# Side chains at a minibinder interface with lactoylglutathione lyase

The target is lactoylglutathione lyase from Chitinophagaceae.

Target sequence: MLNHIALYVFDLQKSTAFYRDIIQIDTIPEPFHDGRHTWFKVAEHSHLHIISGAKEIVPHDKNSHLCFSVSSVDEFMARLRKHHIPFQSWQGEADKPTLRVDGIKQIYFTDPDGYWVEINDDHP

Starting binder: REAEITLFTDLDGRPAIRVTMRADPGHMRLSVVMEVPPEYRENPEALKEKFEADKRAGAIILDRDGVPIIDYFN

Co-folded model of the target and the binder:
């Protein structure tokens, strides 16, 4: 079965570029063809759908966020630095991960609309 | 149907809920984390039951001022 998360955004092109180039997920065909949708295949059975329609960019709570579990947080941090995208620990410390007691690293940053994104290495 | 719904305590000690998509070898795993709303703080299990029921019914996309929306296909 196919599962997805949908995200309303202010600027479709900017958000599409962010998830394609920074998060590095591939686009897939979508059925609407109305200039308002981008679909990403995160894994075989999970998609991220980006939909234009947000009327403004607003602050969002860090407590409610998207999370991508990846094989290497260190490689992800290097990519964010290369693209001049600031990230922080859960406590807000710039340019640092949070280290869980079980050894998992977590970092936090925002997308173009101010949605919070977590990257961690709790990867299967 | 394949998403896992987990109640947990976040790093600030607050109740939270996570919806985790199916993990596939060699791919990122996508999740969403949400704070437990005030009306569910005294009984977070009721929130989990609501999400489980929505998952079985093909969950509705909910957007409240940019909160990420989850939609399940049956």

Every structure and outcome here is a computational prediction, not a laboratory measurement.

## The paired strands and a neighbouring loop

Q: Binder Phe73 pairs its backbone with target Leu2 and rests against Leu2 and His4. Would valine in place of Phe73 be expected to raise or lower binding?

A: Neither, most likely, so the starting design remains the incumbent. Valine keeps only the pairing, suggesting that the ring adds little.

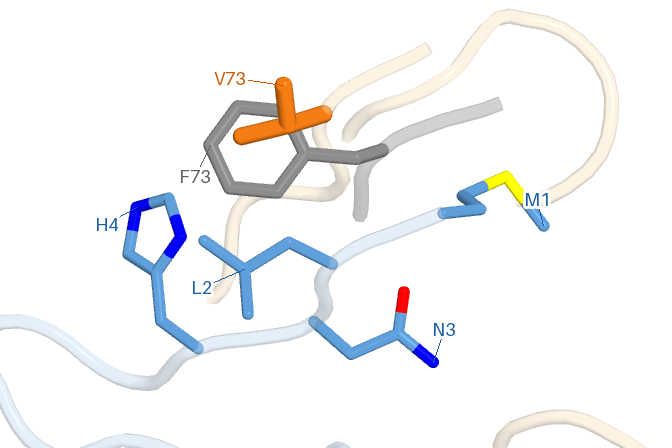
Valine (orange) in place of binder Phe73 (gray), near target Leu2 and His4 (blue). These views use one predicted model apiece and draw its polar contacts as dashes; only those that persist from model to model count as bonds in the text.

Q: Binder Ser31 pairs with the backbone of target Cys67. How does leucine in place of Ser31 alter the interaction?

A: The predicted interaction is greatly diminished. No reliable binding arrangement emerges, perhaps because this strand position accommodates bulk poorly.

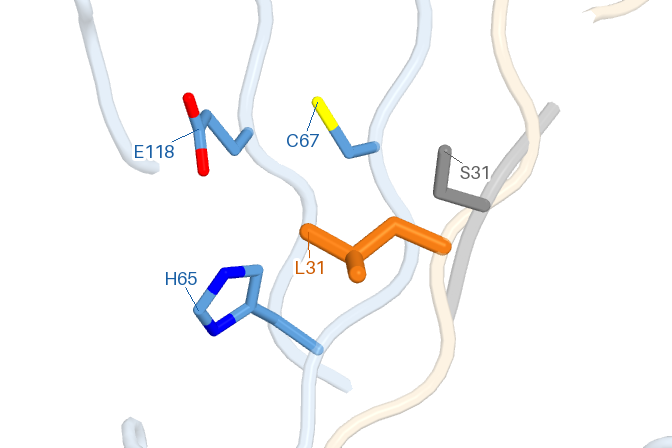
Leucine in place of Ser31, near target His65 and Cys67.

Q: Binder Met21 touches target Asn3, His4, Ile5 and Ser46, Arg22 hydrogen-bonds to target His45, and Arg64 lacks a lasting partner. Are leucine, proline and phenylalanine in their respective places predicted to destabilize association?

A: No, modelled association becomes more stable, and this variant becomes the incumbent. Leu21 keeps methionine's contacts, Pro22 meets target Asn3 and Ser46, and Phe64 reaches target Ser64, His65 and Tyr115. Proline may stiffen the loop, but no substitution earns individual credit.

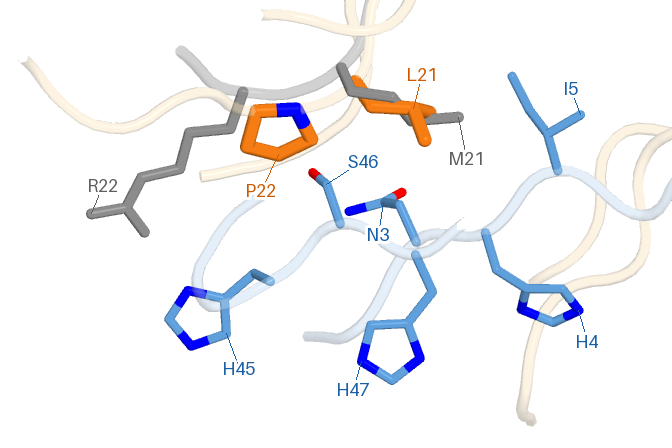
Leucine and proline in place of Met21 and Arg22, near target Asn3 and Ser46.

Q: Binder Glu2 grazes target Met1, Arg29 forms a salt bridge with target Asp122, and Leu30 nestles against target Ile5, Val42 and Phe68. How would modelled binding shift with aspartate, glutamate and proline in their respective places?

A: It is predicted to weaken sharply. The salt bridge disappears and Pro30 loses target Ile5. Charge reversal and proline's poor fit in strands are both plausible causes.

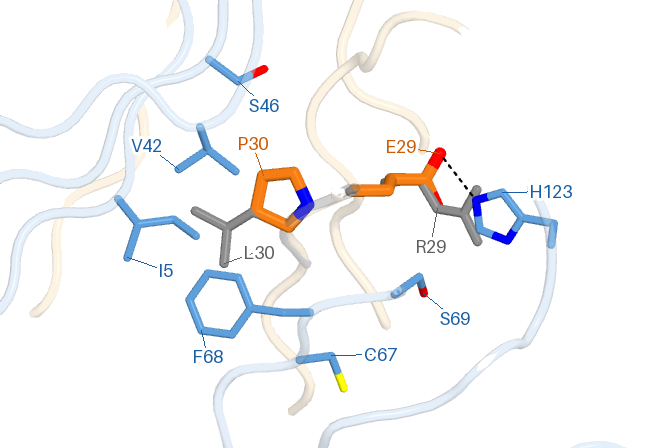
Glutamate and proline in place of Arg29 and Leu30, near target Ile5, Phe68 and Ser69.

Q: The backbone of binder His27 hydrogen-bonds to target His123. Is serine in place of His27 predicted to strengthen or weaken binding?

A: Neither; predicted binding holds, and the incumbent stays. Serine keeps the bond, which presumably needs no particular side chain.

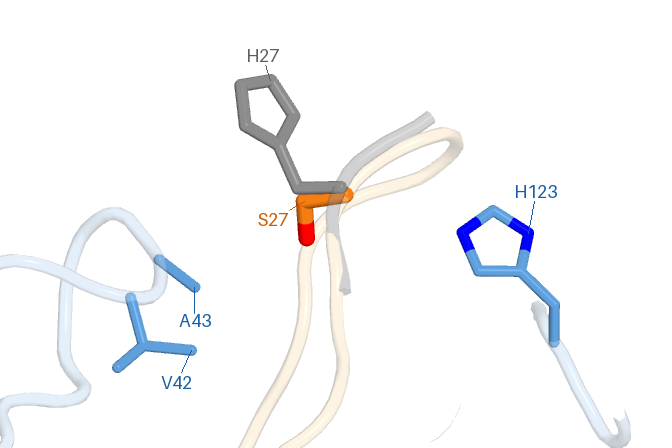
Serine in place of His27, near target Ala43 and His123.

Q: Binder Leu21 touches target Ile5, Arg29 bridges to target Asp122, and Phe64 meets target His65. What do asparagine, valine and asparagine in their respective places mean for complex formation?

A: It is predicted to be strongly disfavoured. All three contacts vanish, so lost nonpolar packing and lost charge pairing may both contribute.

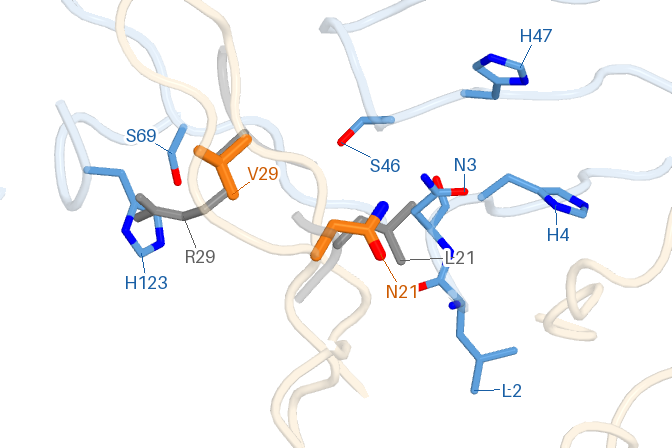
Asparagine and valine in place of Leu21 and Arg29, near target Asn3 and Ser69.

## The flanks and the C-terminal strand

Q: Binder Phe64 lies against target Ser64, His65 and Tyr115. Would threonine in place of Phe64 be expected to raise or lower binding?

A: Neither is expected, and phenylalanine stays. Threonine makes no lasting contact, so the ring appears dispensable in this incumbent.

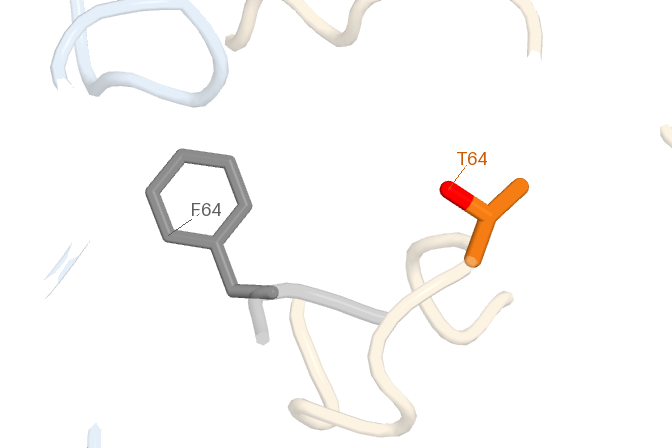
Threonine in place of Phe64, with the old binder overlaid on the new pose.

Q: Binder Asp24 touches target Ala43 and hydrogen-bonds to the target's Glu44 backbone. How does arginine in place of Asp24 alter the interaction?

A: The computed interaction is diminished. Arginine reaches target Lys41, but binder Leu21 leaves target Asn3, His4 and Ile5. The longer side chain may displace the loop.

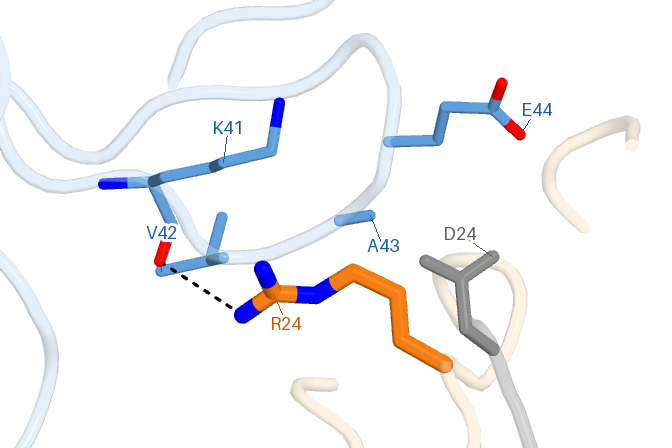
Arginine in place of Asp24, near target Lys41, Ala43 and Glu44.

Q: Binder Asp71 touches target His4 and makes a backbone hydrogen bond to it. Is threonine in place of Asp71 expected to destabilize association?

A: No, predicted association becomes far more stable, and the substitution is carried forward. Thr71 now touches target Ile5, and strand pairing slides by one residue: binder Ile70, Tyr72 and Asn74 partner target Ala6, His4 and Leu2. Uncharged, β-branched threonine probably suits both the strand and its nonpolar neighbour better than aspartate.

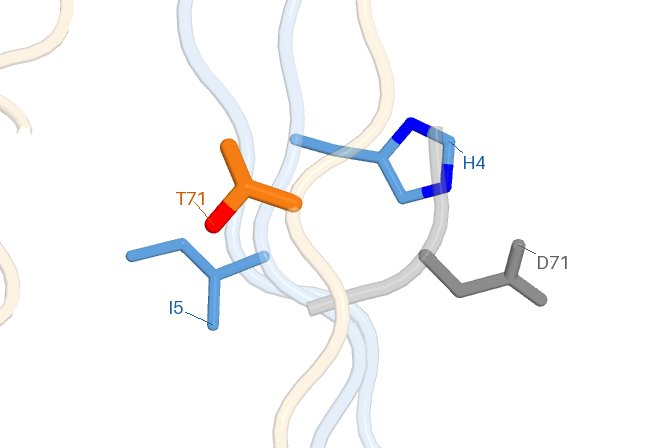
Threonine in place of Asp71, near target His4 and Ile5, with the old binder overlaid on the new pose.

Q: Binder Leu11, in a loop, leans on target Trp90. How would computed binding shift with lysine in place of Leu11?

A: No shift is predicted, so leucine stays. Lysine keeps target Trp90 and adds Thr98, its hydrocarbon stem perhaps standing in for leucine.

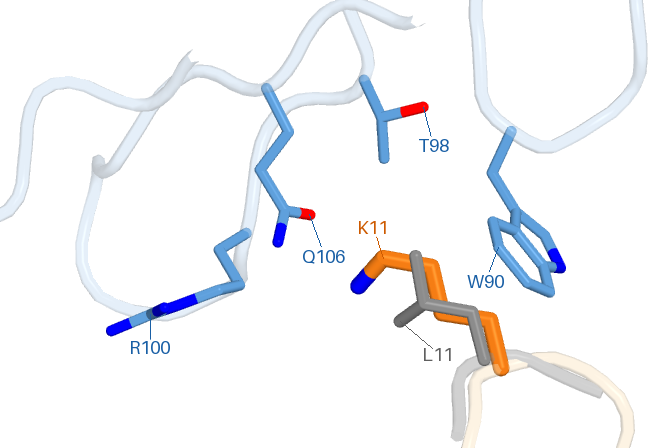
Lysine in place of Leu11, near target Trp90 and Thr98.

## The nonpolar patch and its borders

Q: Binder Leu30 touches target Ile5, Val42 and Phe68, while binder Phe64 and Asp65 hydrogen-bond to target His60. Are methionine, glycine and methionine in their respective places expected to strengthen or weaken binding?

A: They are predicted to weaken it. Met30 keeps leucine's contacts and adds target Leu48, but both hydrogen bonds go. That loss, or added flexibility, could be responsible.

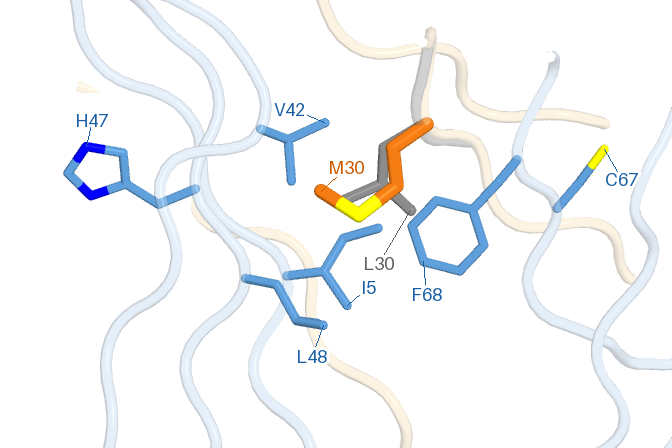
Methionine in place of Leu30, near target Ile5, Leu48 and Phe68.

Q: Binder Phe64 and Asp65 hold target His60, and binder Ile70 pairs with target Ala6. What do threonine in place of both Phe64 and Asp65, and asparagine in place of Ile70, mean for complex formation?

A: It is predicted to be disfavoured. Asn70 keeps the pairing, but neither threonine engages the target, again suggesting that the contacts around target His60 matter.

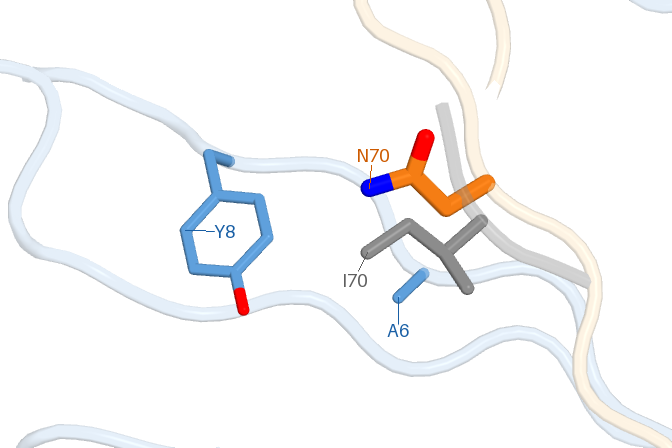
Asparagine in place of Ile70, near target Ala6 and Tyr8.

Q: Binder Ser31 pairs with target Cys67 and Tyr72 with target His4, while Phe73 touches target Asn3. Would arginine, arginine and serine in their respective places be predicted to raise or lower binding?

A: They are expected to lower it greatly. Arg31 gains a salt bridge to target Asp122, but Arg72 and Ser73 only skim the target. Loosening the terminal strand may outweigh any gain.

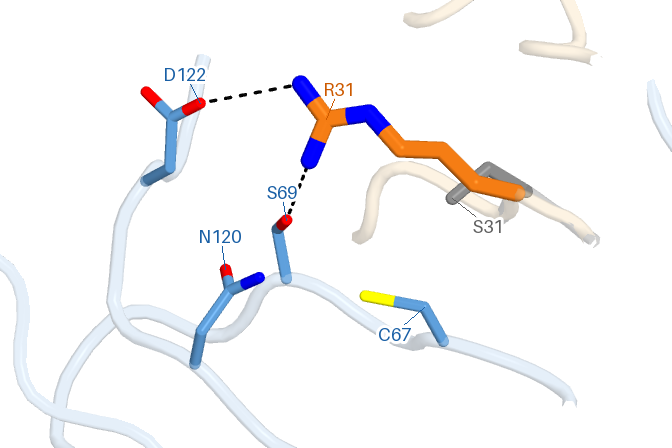
Arginine in place of Ser31, near target Cys67, Ser69 and Asp122.

Q: Binder Arg1 grazes target His45, Val32 touches target Ile5 and Leu66, and Val33 pairs with target His65. How do glutamate, tyrosine and glutamine in their respective places alter the interaction?

A: The modelled interaction is diminished. Gln33 keeps its pairing, but Tyr32 trades target Ile5 for Ser64 and His65, possibly because its ring outgrows valine's space.

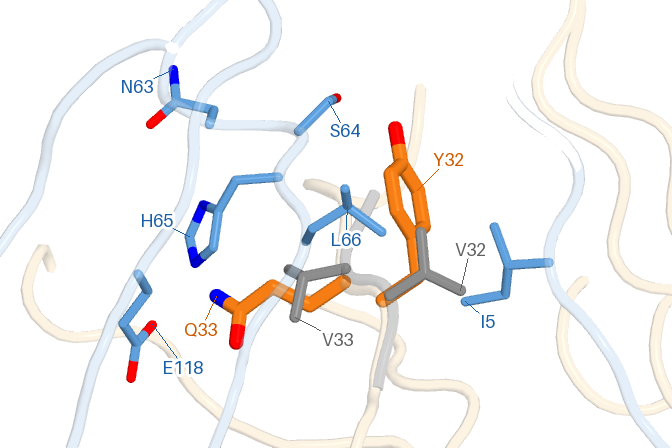
Tyrosine and glutamine in place of Val32 and Val33, near target Ile5, His65 and Leu66.

## Along the strand edges

Q: Binder Ile69 touches target Tyr115, Thr71 touches target Ile5, and Asn74 pairs with target Leu2. Are threonine, lysine and aspartate in their respective places expected to destabilize association?

A: Yes, predicted association becomes much less stable. Thr69 and Lys71 pair with target Ala6 and His4, restoring the earlier strand alignment. Like aspartate, charged lysine at position 71 may be unwelcome beside target Ile5, though it is not tested alone.

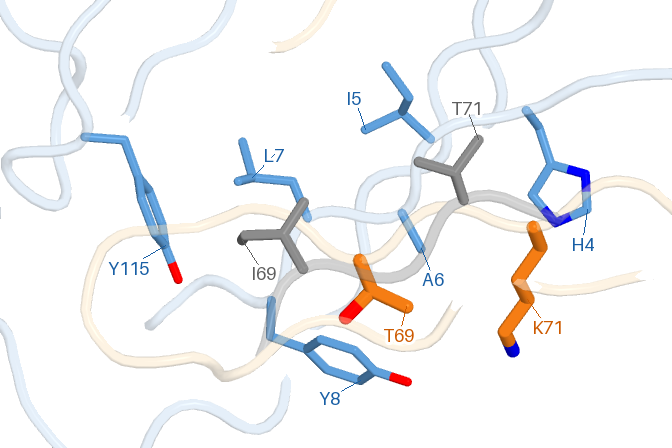
Threonine and lysine in place of Ile69 and Thr71, near target His4, Ile5 and Ala6.

Q: Binder Val33 pairs with target His65, Met34 brushes target Asn63 and Ser64, and Ile70 pairs with target Ala6. How would modelled binding shift with isoleucine, glutamate and threonine in their respective places?

A: It is not expected to shift, and the incumbent stands. Both pairings survive, plausibly because β-branched replacements preserve the strands, while Glu34 remains peripheral.

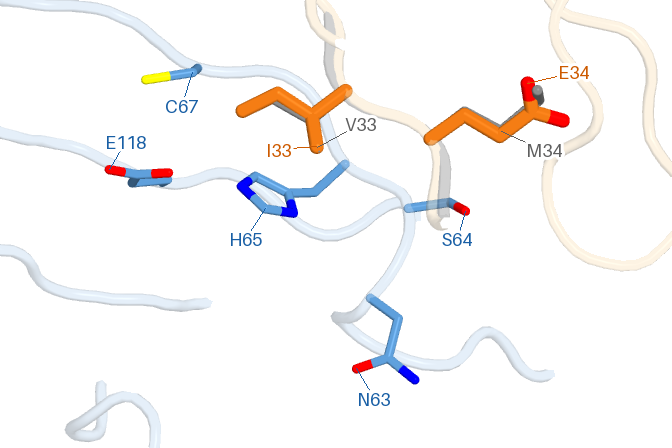
Isoleucine and glutamate in place of Val33 and Met34, near target Asn63 and His65.

Q: Binder Leu11 touches target Trp90, Glu35 hydrogen-bonds to target Asn63 and Ser64, and Tyr72 covers target His4 and Ala6. Are valine, tyrosine and glutamate in their respective places expected to strengthen or weaken binding?

A: They are predicted to weaken it. Val11 keeps its contact, Tyr35 loses both hydrogen bonds, and Glu72 bonds to target His4 but leaves Ala6. Either loss could matter.

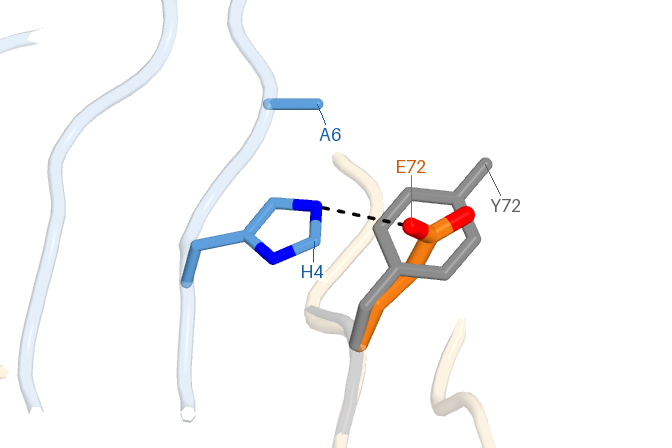
Glutamate in place of Tyr72, near target His4 and Ala6.

Q: Binder Ile70 meets target Ala6 backbone to backbone. What does valine in place of Ile70 mean for complex formation?

A: It is predicted to be unaffected, and isoleucine stays. The pairing persists, so the extra carbon seems unimportant.

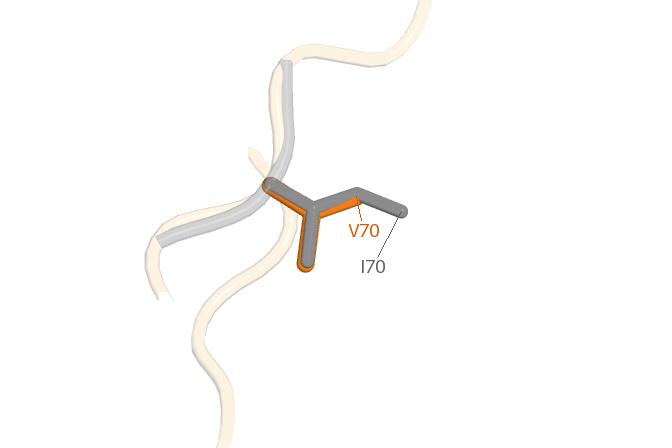
Valine in place of Ile70, with no target residue close enough to draw.

Q: Binder His27 grazes target Val42 and Pro124, Met34 brushes target Asn63 and Ser64, and Leu62 has no consistent partner. Would serine, glutamine and phenylalanine in their respective places be expected to raise or lower binding?

A: Neither; computed binding is about the same, and the incumbent stays. The replacements also make little or no contact, which probably explains the tolerance.

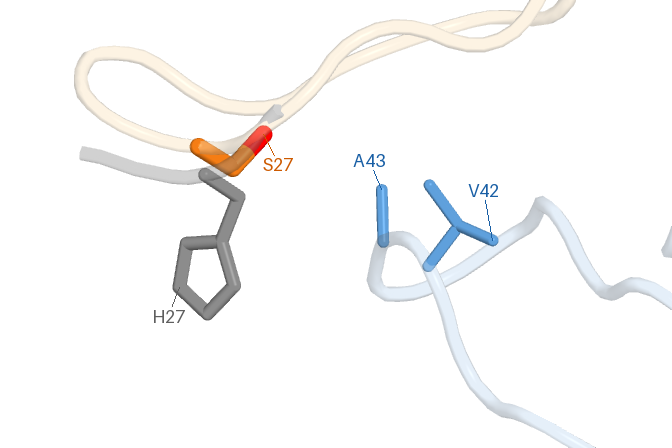
Serine in place of His27, near target Val42 and Ala43.

## The whole interface

The best design carries Leu21, Pro22, Phe64 and Thr71. It is predicted to bind far better than the start, with a confidently modelled interface.

Final binder: REAEITLFTDLDGRPAIRVTLPADPGHMRLSVVMEVPPEYRENPEALKEKFEADKRAGAIILDFDGVPIITYFN

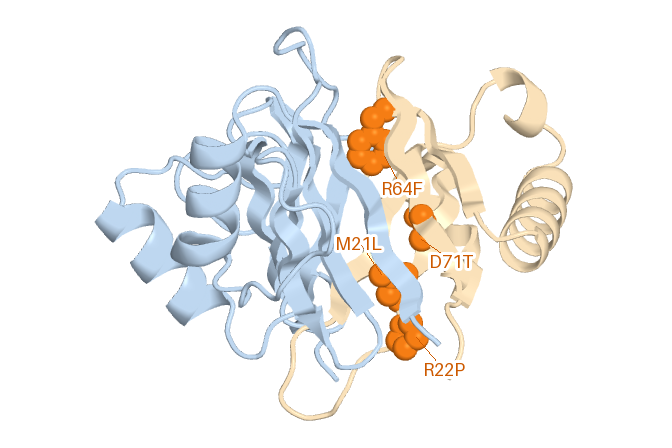
The final complex, with the target pale blue, the binder pale orange and the substituted side chains as orange spheres.

The predictions favour two binder strands paired with the target's backbone, along target Leu2 to Ala6 and His65 to Ser69. Around target Ile5, they favour aliphatic binder residues Leu21, Leu30 and Val32, together with uncharged Thr71, the only substitution that helps when tested alone.

Combined substitutions suggest, less directly, keeping the binder's positive Arg29 opposite target Asp122, aromatic Tyr72 over target His4 and Ala6, and hydrogen-bonding Glu35 and Asp65 beside target Asn63 and His60. Binder positions 11, 27, 34 and 70 tolerate some variation.

The predictions argue against charge at binder position 71, bulk at 31 and arginine at 24, and more tentatively against proline at 30 or a large ring at 32.